# Antibody mutations at the interface with an Oscillospiraceae Se/S carrier-like protein

The target was the putative Se/S carrier protein-like domain-containing protein from Oscillospiraceae.

Target sequence (possibly a single domain): MMYYLLSFSSTHDGIATKMHLRNKFDFTILPTPREIHASCGISIRIHGEDIDSIIALLASLKLNSDRVQIYRIITENEKNVYEPIQKAPT

Starting Fv, with heavy (HC) and light (LC) chains each numbered sequentially: VH: EVHLVESGGGLVQPGRSLRLSCAASGFTVRDATMHWVRQAPGKGLEWVSDIEAGTGDTGYADSVKGRFTVSRDNAKNSLYLQMNSLRGEDTAIYYCAKDRDPNTYNEYPAIDVWGQGTTVTVSS VL: DIQMTQSPILLSASVGDRVTITCRASQSIFIFLNWYQQRTNGSPRLLIYASDDLESGVPSRFSGSGSGTDFTLTINSLQPDDEADYYCQQVQDEHSYTFGAGTRLEIK

Predicted starting complex, target first:
Amino acid sequence: MMYYLLSFSSTHDGIATKMHLRNKFDFTILPTPREIHASCGISIRIHGEDIDSIIALLASLKLNSDRVQIYRIITENEKNVYEPIQKAPT
Amino acid sequence: EVHLVESGGGLVQPGRSLRLSCAASGFTVRDATMHWVRQAPGKGLEWVSDIEAGTGDTGYADSVKGRFTVSRDNAKNSLYLQMNSLRGEDTAIYYCAKDRDPNTYNEYPAIDVWGQGTTVTVSS
Amino acid sequence: DIQMTQSPILLSASVGDRVTITCRASQSIFIFLNWYQQRTNGSPRLLIYASDDLESGVPSRFSGSGSGTDFTLTINSLQPDDEADYYCQQVQDEHSYTFGAGTRLEIK
Repeated sequence: MMYYLLSFSSTHDGIATKMHLRNKFDFTILPTPREIHASCGISIRIHGEDIDSIIALLASLKLNSDRVQIYRIITENEKNVYEPIQKAPT
Repeated sequence: EVHLVESGGGLVQPGRSLRLSCAASGFTVRDATMHWVRQAPGKGLEWVSDIEAGTGDTGYADSVKGRFTVSRDNAKNSLYLQMNSLRGEDTAIYYCAKDRDPNTYNEYPAIDVWGQGTTVTVSS
Repeated sequence: DIQMTQSPILLSASVGDRVTITCRASQSIFIFLNWYQQRTNGSPRLLIYASDDLESGVPSRFSGSGSGTDFTLTINSLQPDDEADYYCQQVQDEHSYTFGAGTRLEIK
């Protein structure tokens, strides 16, 4: 199972995204991992099968790449590595 | 069934050392972030230390840094707190506690299982 | 360490009342605040996580709100079993998971 992490540049955007995901998708809200340099401490982990739908949701909220960054989560030796992506798979 | 049992508390003089133990059952201690939390008589909860699932990275409250050391023994499925240079303000019930996410590194941090506690009294 | 300030320290209320308990962080913790209940002679129990998410098995009369530095636990329609100490805990600062000093709720 592949997972992605959304990180936000503002608390407002993180909370707004959480609210729009609620009751539509499975997700986990998290403190932003220490490995990620972000201006806001809110991150959201999502299932890889939902990435295209959630990118569409982010676009509908006018959340461009300046306001939300997307990472693929790779687990190596019981440790997460966060790999930035430019575009989710379609 | 997840269960935590603390031991090793007692009466000790200031400046001395004491080692607390926590035996875990129902889960693998290495796969969970584990905490020590204390409660002084008539006072609230105070977070003391953690040891992270898998990595074993540790953290300490400012009040105990340099004096206390948390560790785990995966073969015995146990958590320990080595307490050196004990002071009167360390007098408390010490709880062993498990974070809710025993097997993942991306879950929300929250303590969901607590032991019954072991009492440490530091007095001359 | 991030300081967590709870108020009130002591709260006295009647069955059926609506009460609020507040928690203030010394710096922004975004939404990463938990609420715990500890009854007399009991171990703490998680009630609310991530500011407003209700833990499974916790009655819906408990609710949480807030972001940034100011957070509130609300108990609607108090029950006798709600007599307890309540603690907030921040979990924003990795390896430094500070509790508030607690609020004692007494039922008249």

All structures and binding outcomes here were predicted, not measured.

## CDR-H3 and the light-chain loops

The first variant, HC Y108D/LC F32W, ranked far lower than the starting design. LC Phe32 in CDR-L1 had rested against the target's hydrophobic Ile29, Leu30, Pro31 and Ile42, while HC Tyr108 in CDR-H3 grazed the same strand. Afterward, the complex could not be modelled confidently. A charge beside this patch or a larger ring within it may have been responsible, but neither was tested alone.

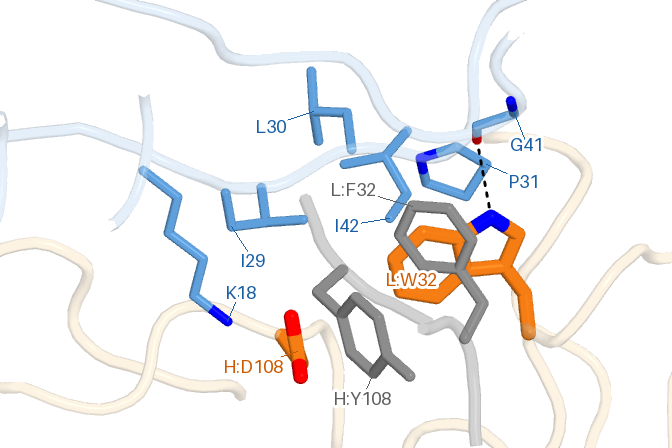
HC Y108D/LC F32W near target Ile29, Leu30, Pro31 and Ile42, with old side chains gray, new ones orange and target residues blue. Throughout, dashed lines are the polar contacts of just the one model drawn; only those that persist from model to model count as bonds in the text.

With LC D53Q, predicted affinity decreased sharply from that of the starting design. The CDR-L2 aspartate had formed salt bridges with target Lys18 and Arg22, and the glutamine variant had no reliable binding pose. Glutamine can hydrogen-bond but is neutral, which suggested that negative charge mattered here.

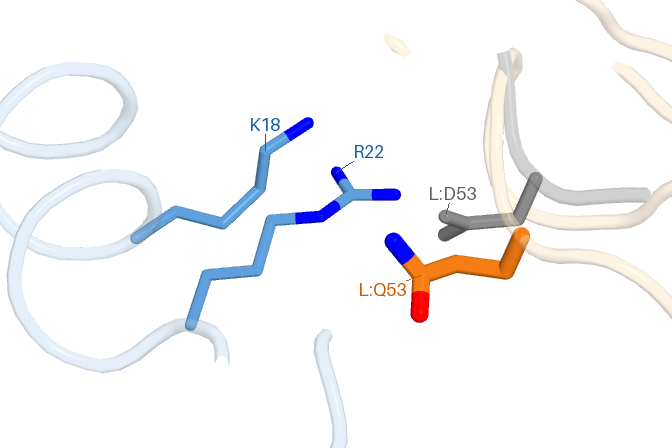
LC D53Q beside target Lys18 and Arg22.

HC E107L ranked about level with the start and was not kept. This CDR-H3 position exchanged a salt bridge with target Arg45 for packing against target Leu30. HC Thr55 and Tyr105 also gained contacts with target Lys79 and Thr75, respectively, so added packing may have offset the lost charge pair.

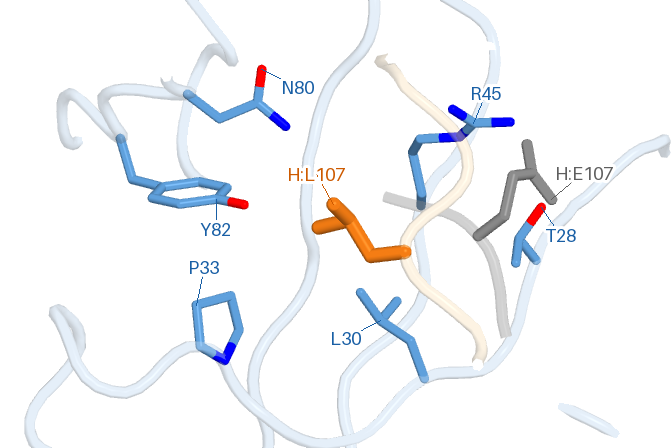
HC E107L with nearby target residues, including Leu30 and Arg45.

LC D52S was computed to be roughly neutral, leaving the starting design in place. Like its neighbor, LC Asp52 had paired with target Lys18 and Arg22, whereas serine only brushed Lys18. Of the two aspartates, this one appeared more dispensable, although they were given different replacements.

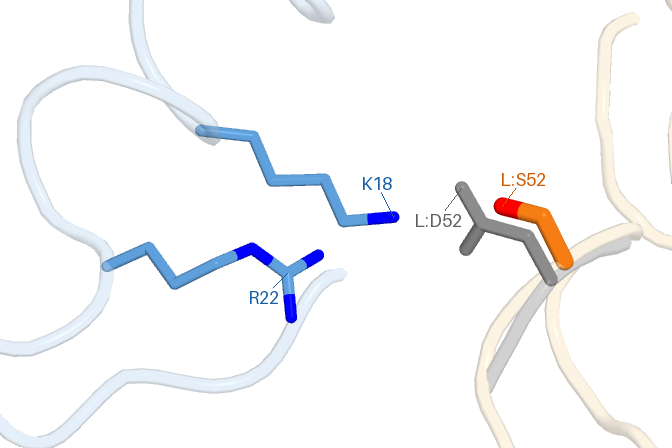
LC D52S beside target Lys18 and Arg22.

LC I31Y was computed to be strongly unfavorable. The CDR-L1 isoleucine had nestled against target Ile15, Ile29 and Ile42, and with tyrosine no convincing complex emerged. A large ring with a polar tip probably did not fit among these aliphatic side chains.

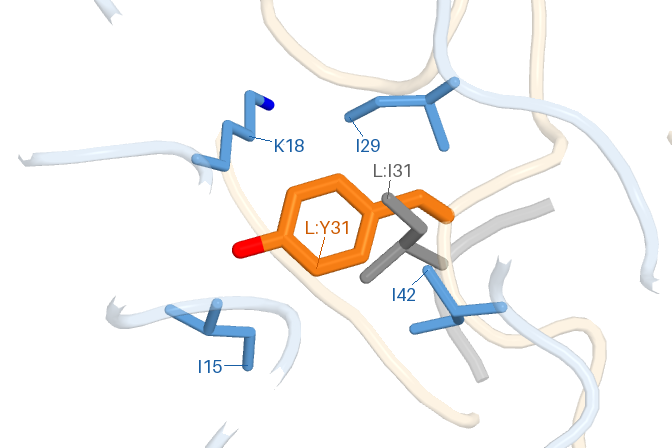
LC I31Y among target Ile15, Lys18, Ile29 and Ile42.

HC P109N/LC V91Q ranked lower than the start. Both original residues, in CDR-H3 and CDR-L3, had only light contact with target Pro31, yet the variant's pose was uncertain. Such marginal contacts did not explain the result; lost loop rigidity or polar amides in a nonpolar setting may have contributed.

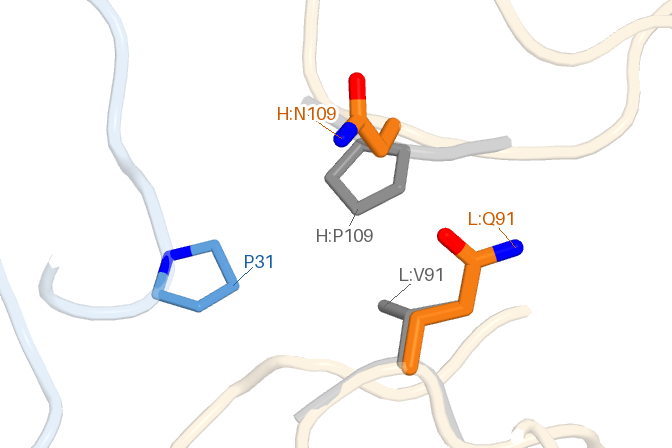
HC P109N/LC V91Q near target Pro31, with the variant laid onto the earlier design's pose.

## The middle of CDR-H3

HC N106I increased predicted affinity and became the best design so far. Asparagine had hydrogen-bonded to target Asn80 and Tyr82. Isoleucine instead lay against target Tyr3 and Ile73 and made a backbone hydrogen bond with Arg45. Target Asn80 found new partners in HC Asn103 and Thr104, and HC Thr55 met target Lys79. The loop thus seemed to gain hydrophobic contact while neighbors took over some of the polar bonding.

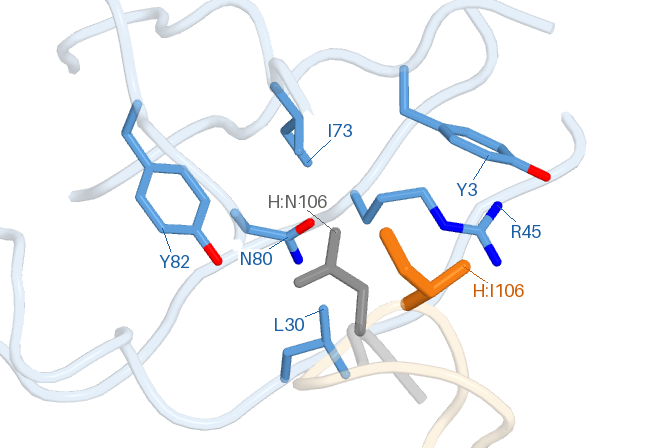
HC N106I with target Tyr3, Arg45, Ile73, Asn80 and Tyr82.

Added to that design, HC T104R ranked higher and was carried forward. The position kept its backbone hydrogen bond with target Asn80, and the long, positive side chain reached target Glu35. That new salt bridge plausibly accounted for the gain.

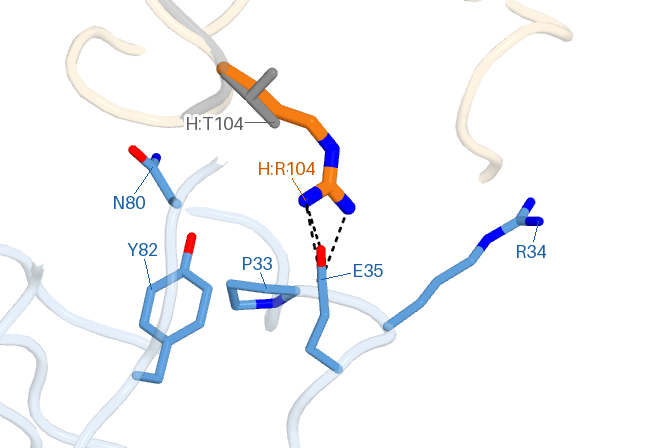
HC T104R with nearby target residues, including Glu35 and Asn80.

## CDR-L1 and CDR-L3

LC F30Y/F32L was computed to be favorable and joined the two HC mutations in the best design so far. LC Tyr30 retained phenylalanine's contacts with target Cys40, Gly41 and Ile42 and added Thr11. The smaller LC Leu32 stayed on target Pro31 and Ile42 but left Ile29 and Leu30. LC Ala50 now touched target Ile29 and formed a backbone hydrogen bond with Lys18.

Meanwhile, HC Arg104 lost its bonds to target Glu35 and Asn80, and HC Thr55 parted from target Lys79. Closer seating of the light chain may have outweighed those losses, though neither mutation could be credited individually.

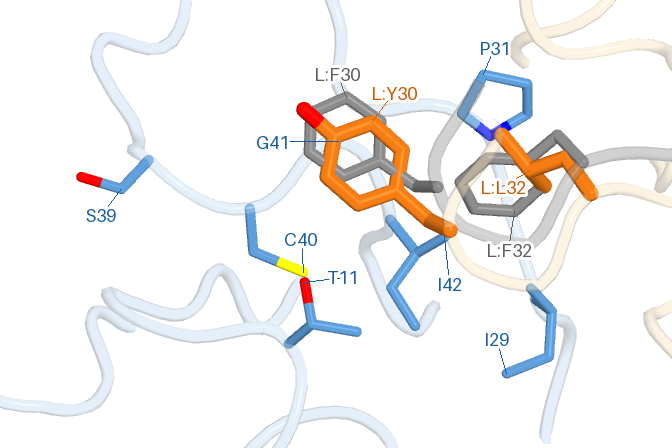
LC F30Y/F32L with target Thr11, Ile29, Pro31, Cys40, Gly41 and Ile42.

On this new background, LC I31V decreased predicted affinity. Isoleucine had been contacting target Ile15, Lys18 and Ile42, and valine, one carbon shorter, no longer reached Lys18. LC Ala50 also lost its contacts with target Lys18 and Ile29, and HC Tyr108 came off Ile29, suggesting that a small gap loosened the surrounding interface.

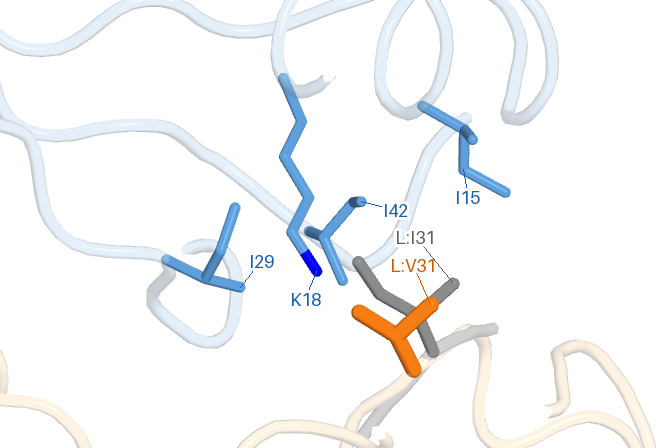
LC I31V among target Ile15, Lys18, Ile29 and Ile42.

LC E94V ranked lower than the best design so far. The CDR-L3 glutamate had formed a salt bridge with target Arg34, while valine made no lasting target contact. HC Arg104 recovered its backbone hydrogen bond with target Asn80, apparently too little to replace the charge pair.

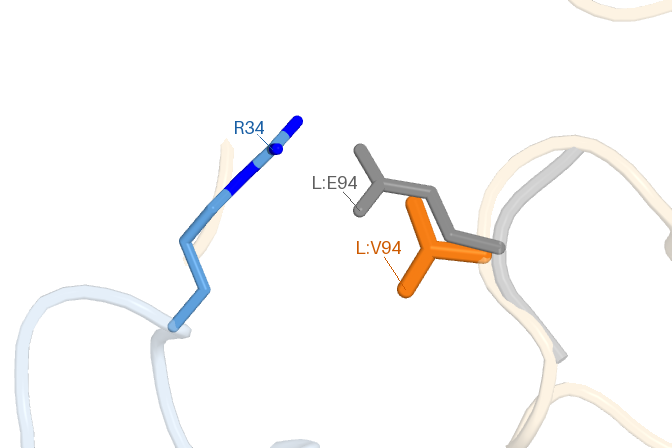
LC E94V beside target Arg34.

## Around target Pro31 and Ile42

HC R104F was computed to be unfavorable. In the best design so far, the arginine leaned on target Pro31, but phenylalanine found no steady partner. A rigid ring may have been unable to follow the path of arginine's flexible chain.

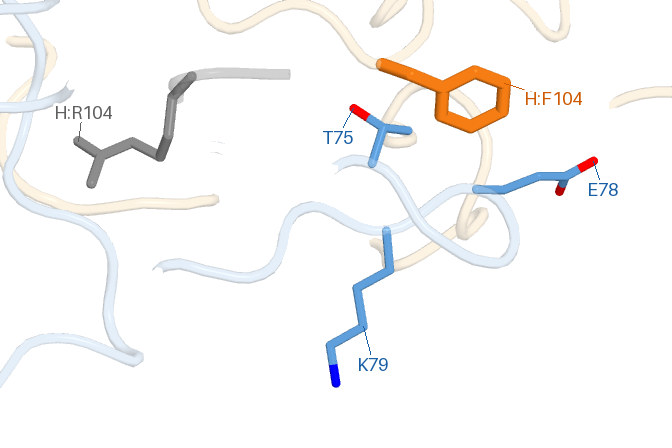
HC R104F near target Thr75, Glu78 and Lys79, with the old binder laid onto the new pose.

HC R104T/Y105R left predicted affinity about unchanged and was not adopted. Restoring threonine traded contact with target Pro31 for a backbone hydrogen bond with Asn80. HC Tyr105 had covered target Pro31 and Pro33, whereas arginine only skimmed Leu30 and Asn80. The hydrogen bond, absent with HC Phe104, may have compensated for the lost packing.

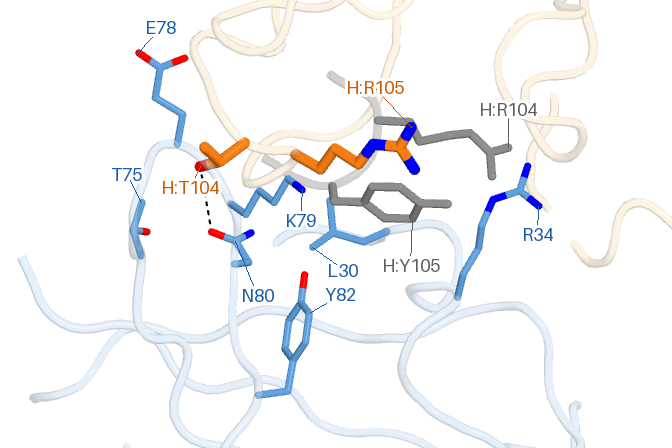
HC R104T/Y105R with nearby target residues, including Leu30, Arg34 and Asn80.

Predicted affinity decreased with LC L32T/E94L. Small, polar threonine kept only a trace of leucine's contact with target Pro31 and Ile42, and LC Leu94 grazed target Arg34 without a salt bridge. Elsewhere, HC Ile106 met target Tyr3 and LC Gln92 hydrogen-bonded to the target's Gly41 backbone, while HC Tyr105 left Pro31. Because removing LC Glu94 had already been unfavorable alone, threonine's share was unclear.

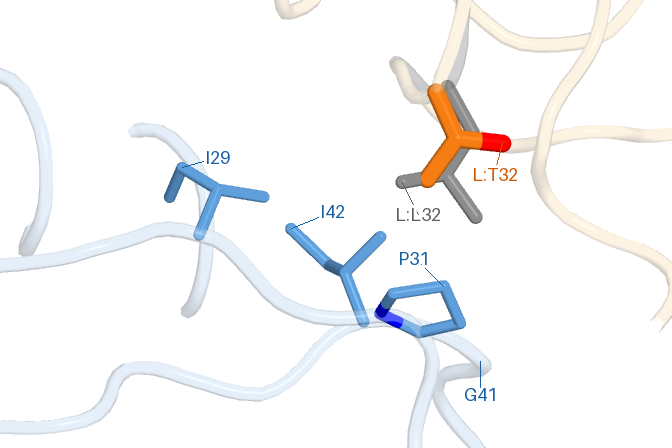
LC L32T with target Ile29, Pro31, Gly41 and Ile42.

LC I31L ranked lower than the best design so far. Like valine, leucine held on to target Ile15 and Ile42 but missed Lys18. Since leucine and isoleucine are the same size, side-chain shape appeared to matter as well as bulk.

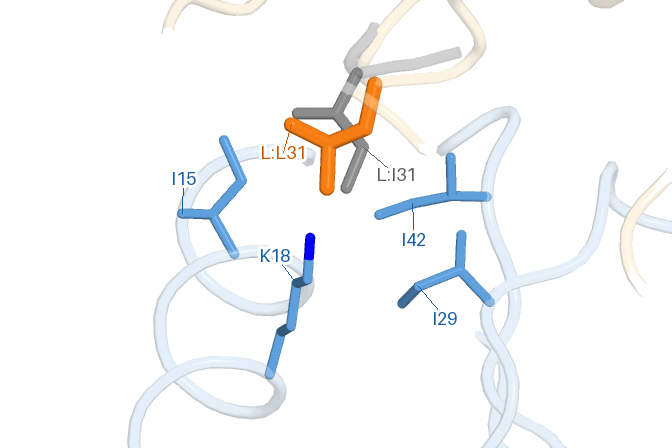
LC I31L among target Ile15, Lys18, Ile29 and Ile42.

HC Y105H made little difference to the ranking and was not retained. Histidine gave up tyrosine's packing against target Pro31 and Pro33 for glancing contact with Leu30 and Asn80. HC Arg104 gained contact with target Thr75 and a backbone hydrogen bond with Asn80, again suggesting that this loop had comparable alternative arrangements.

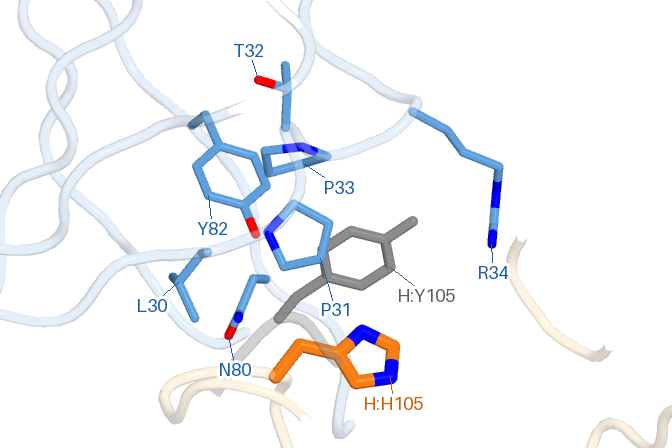
HC Y105H with nearby target residues, including Leu30, Pro31, Pro33 and Asn80.

## The whole interface

The best design overall carried HC N106I/T104R and LC F30Y/F32L. It ranked far higher than the start, and its interface was predicted with confidence.

Final sequences: VH: EVHLVESGGGLVQPGRSLRLSCAASGFTVRDATMHWVRQAPGKGLEWVSDIEAGTGDTGYADSVKGRFTVSRDNAKNSLYLQMNSLRGEDTAIYYCAKDRDPNRYIEYPAIDVWGQGTTVTVSS VL: DIQMTQSPILLSASVGDRVTITCRASQSIYILLNWYQQRTNGSPRLLIYASDDLESGVPSRFSGSGSGTDFTLTINSLQPDDEADYYCQQVQDEHSYTFGAGTRLEIK

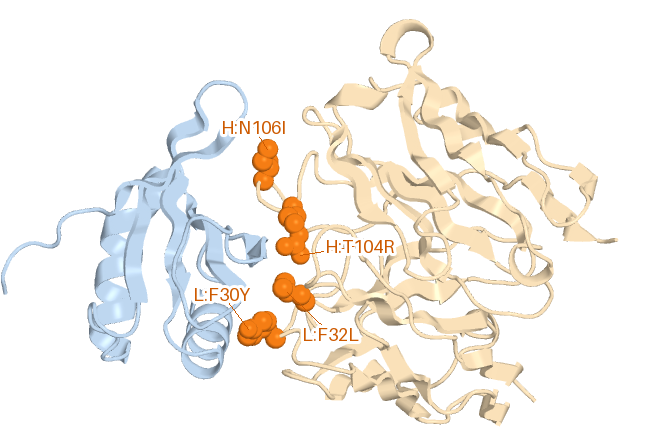
The final complex, with the target pale blue, the binder pale orange and side chains that differ from the start as orange spheres.

The predictions favored closely fitted nonpolar side chains on the target's Ile15, Ile29, Pro31 and Ile42. At LC 31, isoleucine was preferred to valine, leucine and especially tyrosine. Beside it, LC Tyr30 and Leu32 were favored as a pair over two phenylalanines.

Around that patch, the predictions favored acidic residues facing the target's basic ones, chiefly LC Asp53 at Lys18 and Arg22, and LC Glu94 at Arg34. Not every salt bridge was needed: in the starting design, LC Asp52 tolerated serine and HC Glu107 tolerated leucine.

In CDR-H3, hydrophobic isoleucine was favored over asparagine at HC 106, although only its backbone hydrogen bond with target Arg45 persisted in the final model. HC Arg104 helped when introduced, but its advantage over threonine was less clear after CDR-L1 changed. HC 105 tolerated substitution.

The changes to avoid, by these predictions, were reshaping LC Ile31, neutralizing LC Asp53 or Glu94, and placing phenylalanine at HC 104. The paired mutations HC Y108D/LC F32W and HC P109N/LC V91Q, which brought charge, bulk or polar amides to the hydrophobic strand around target Pro31, were also disfavored.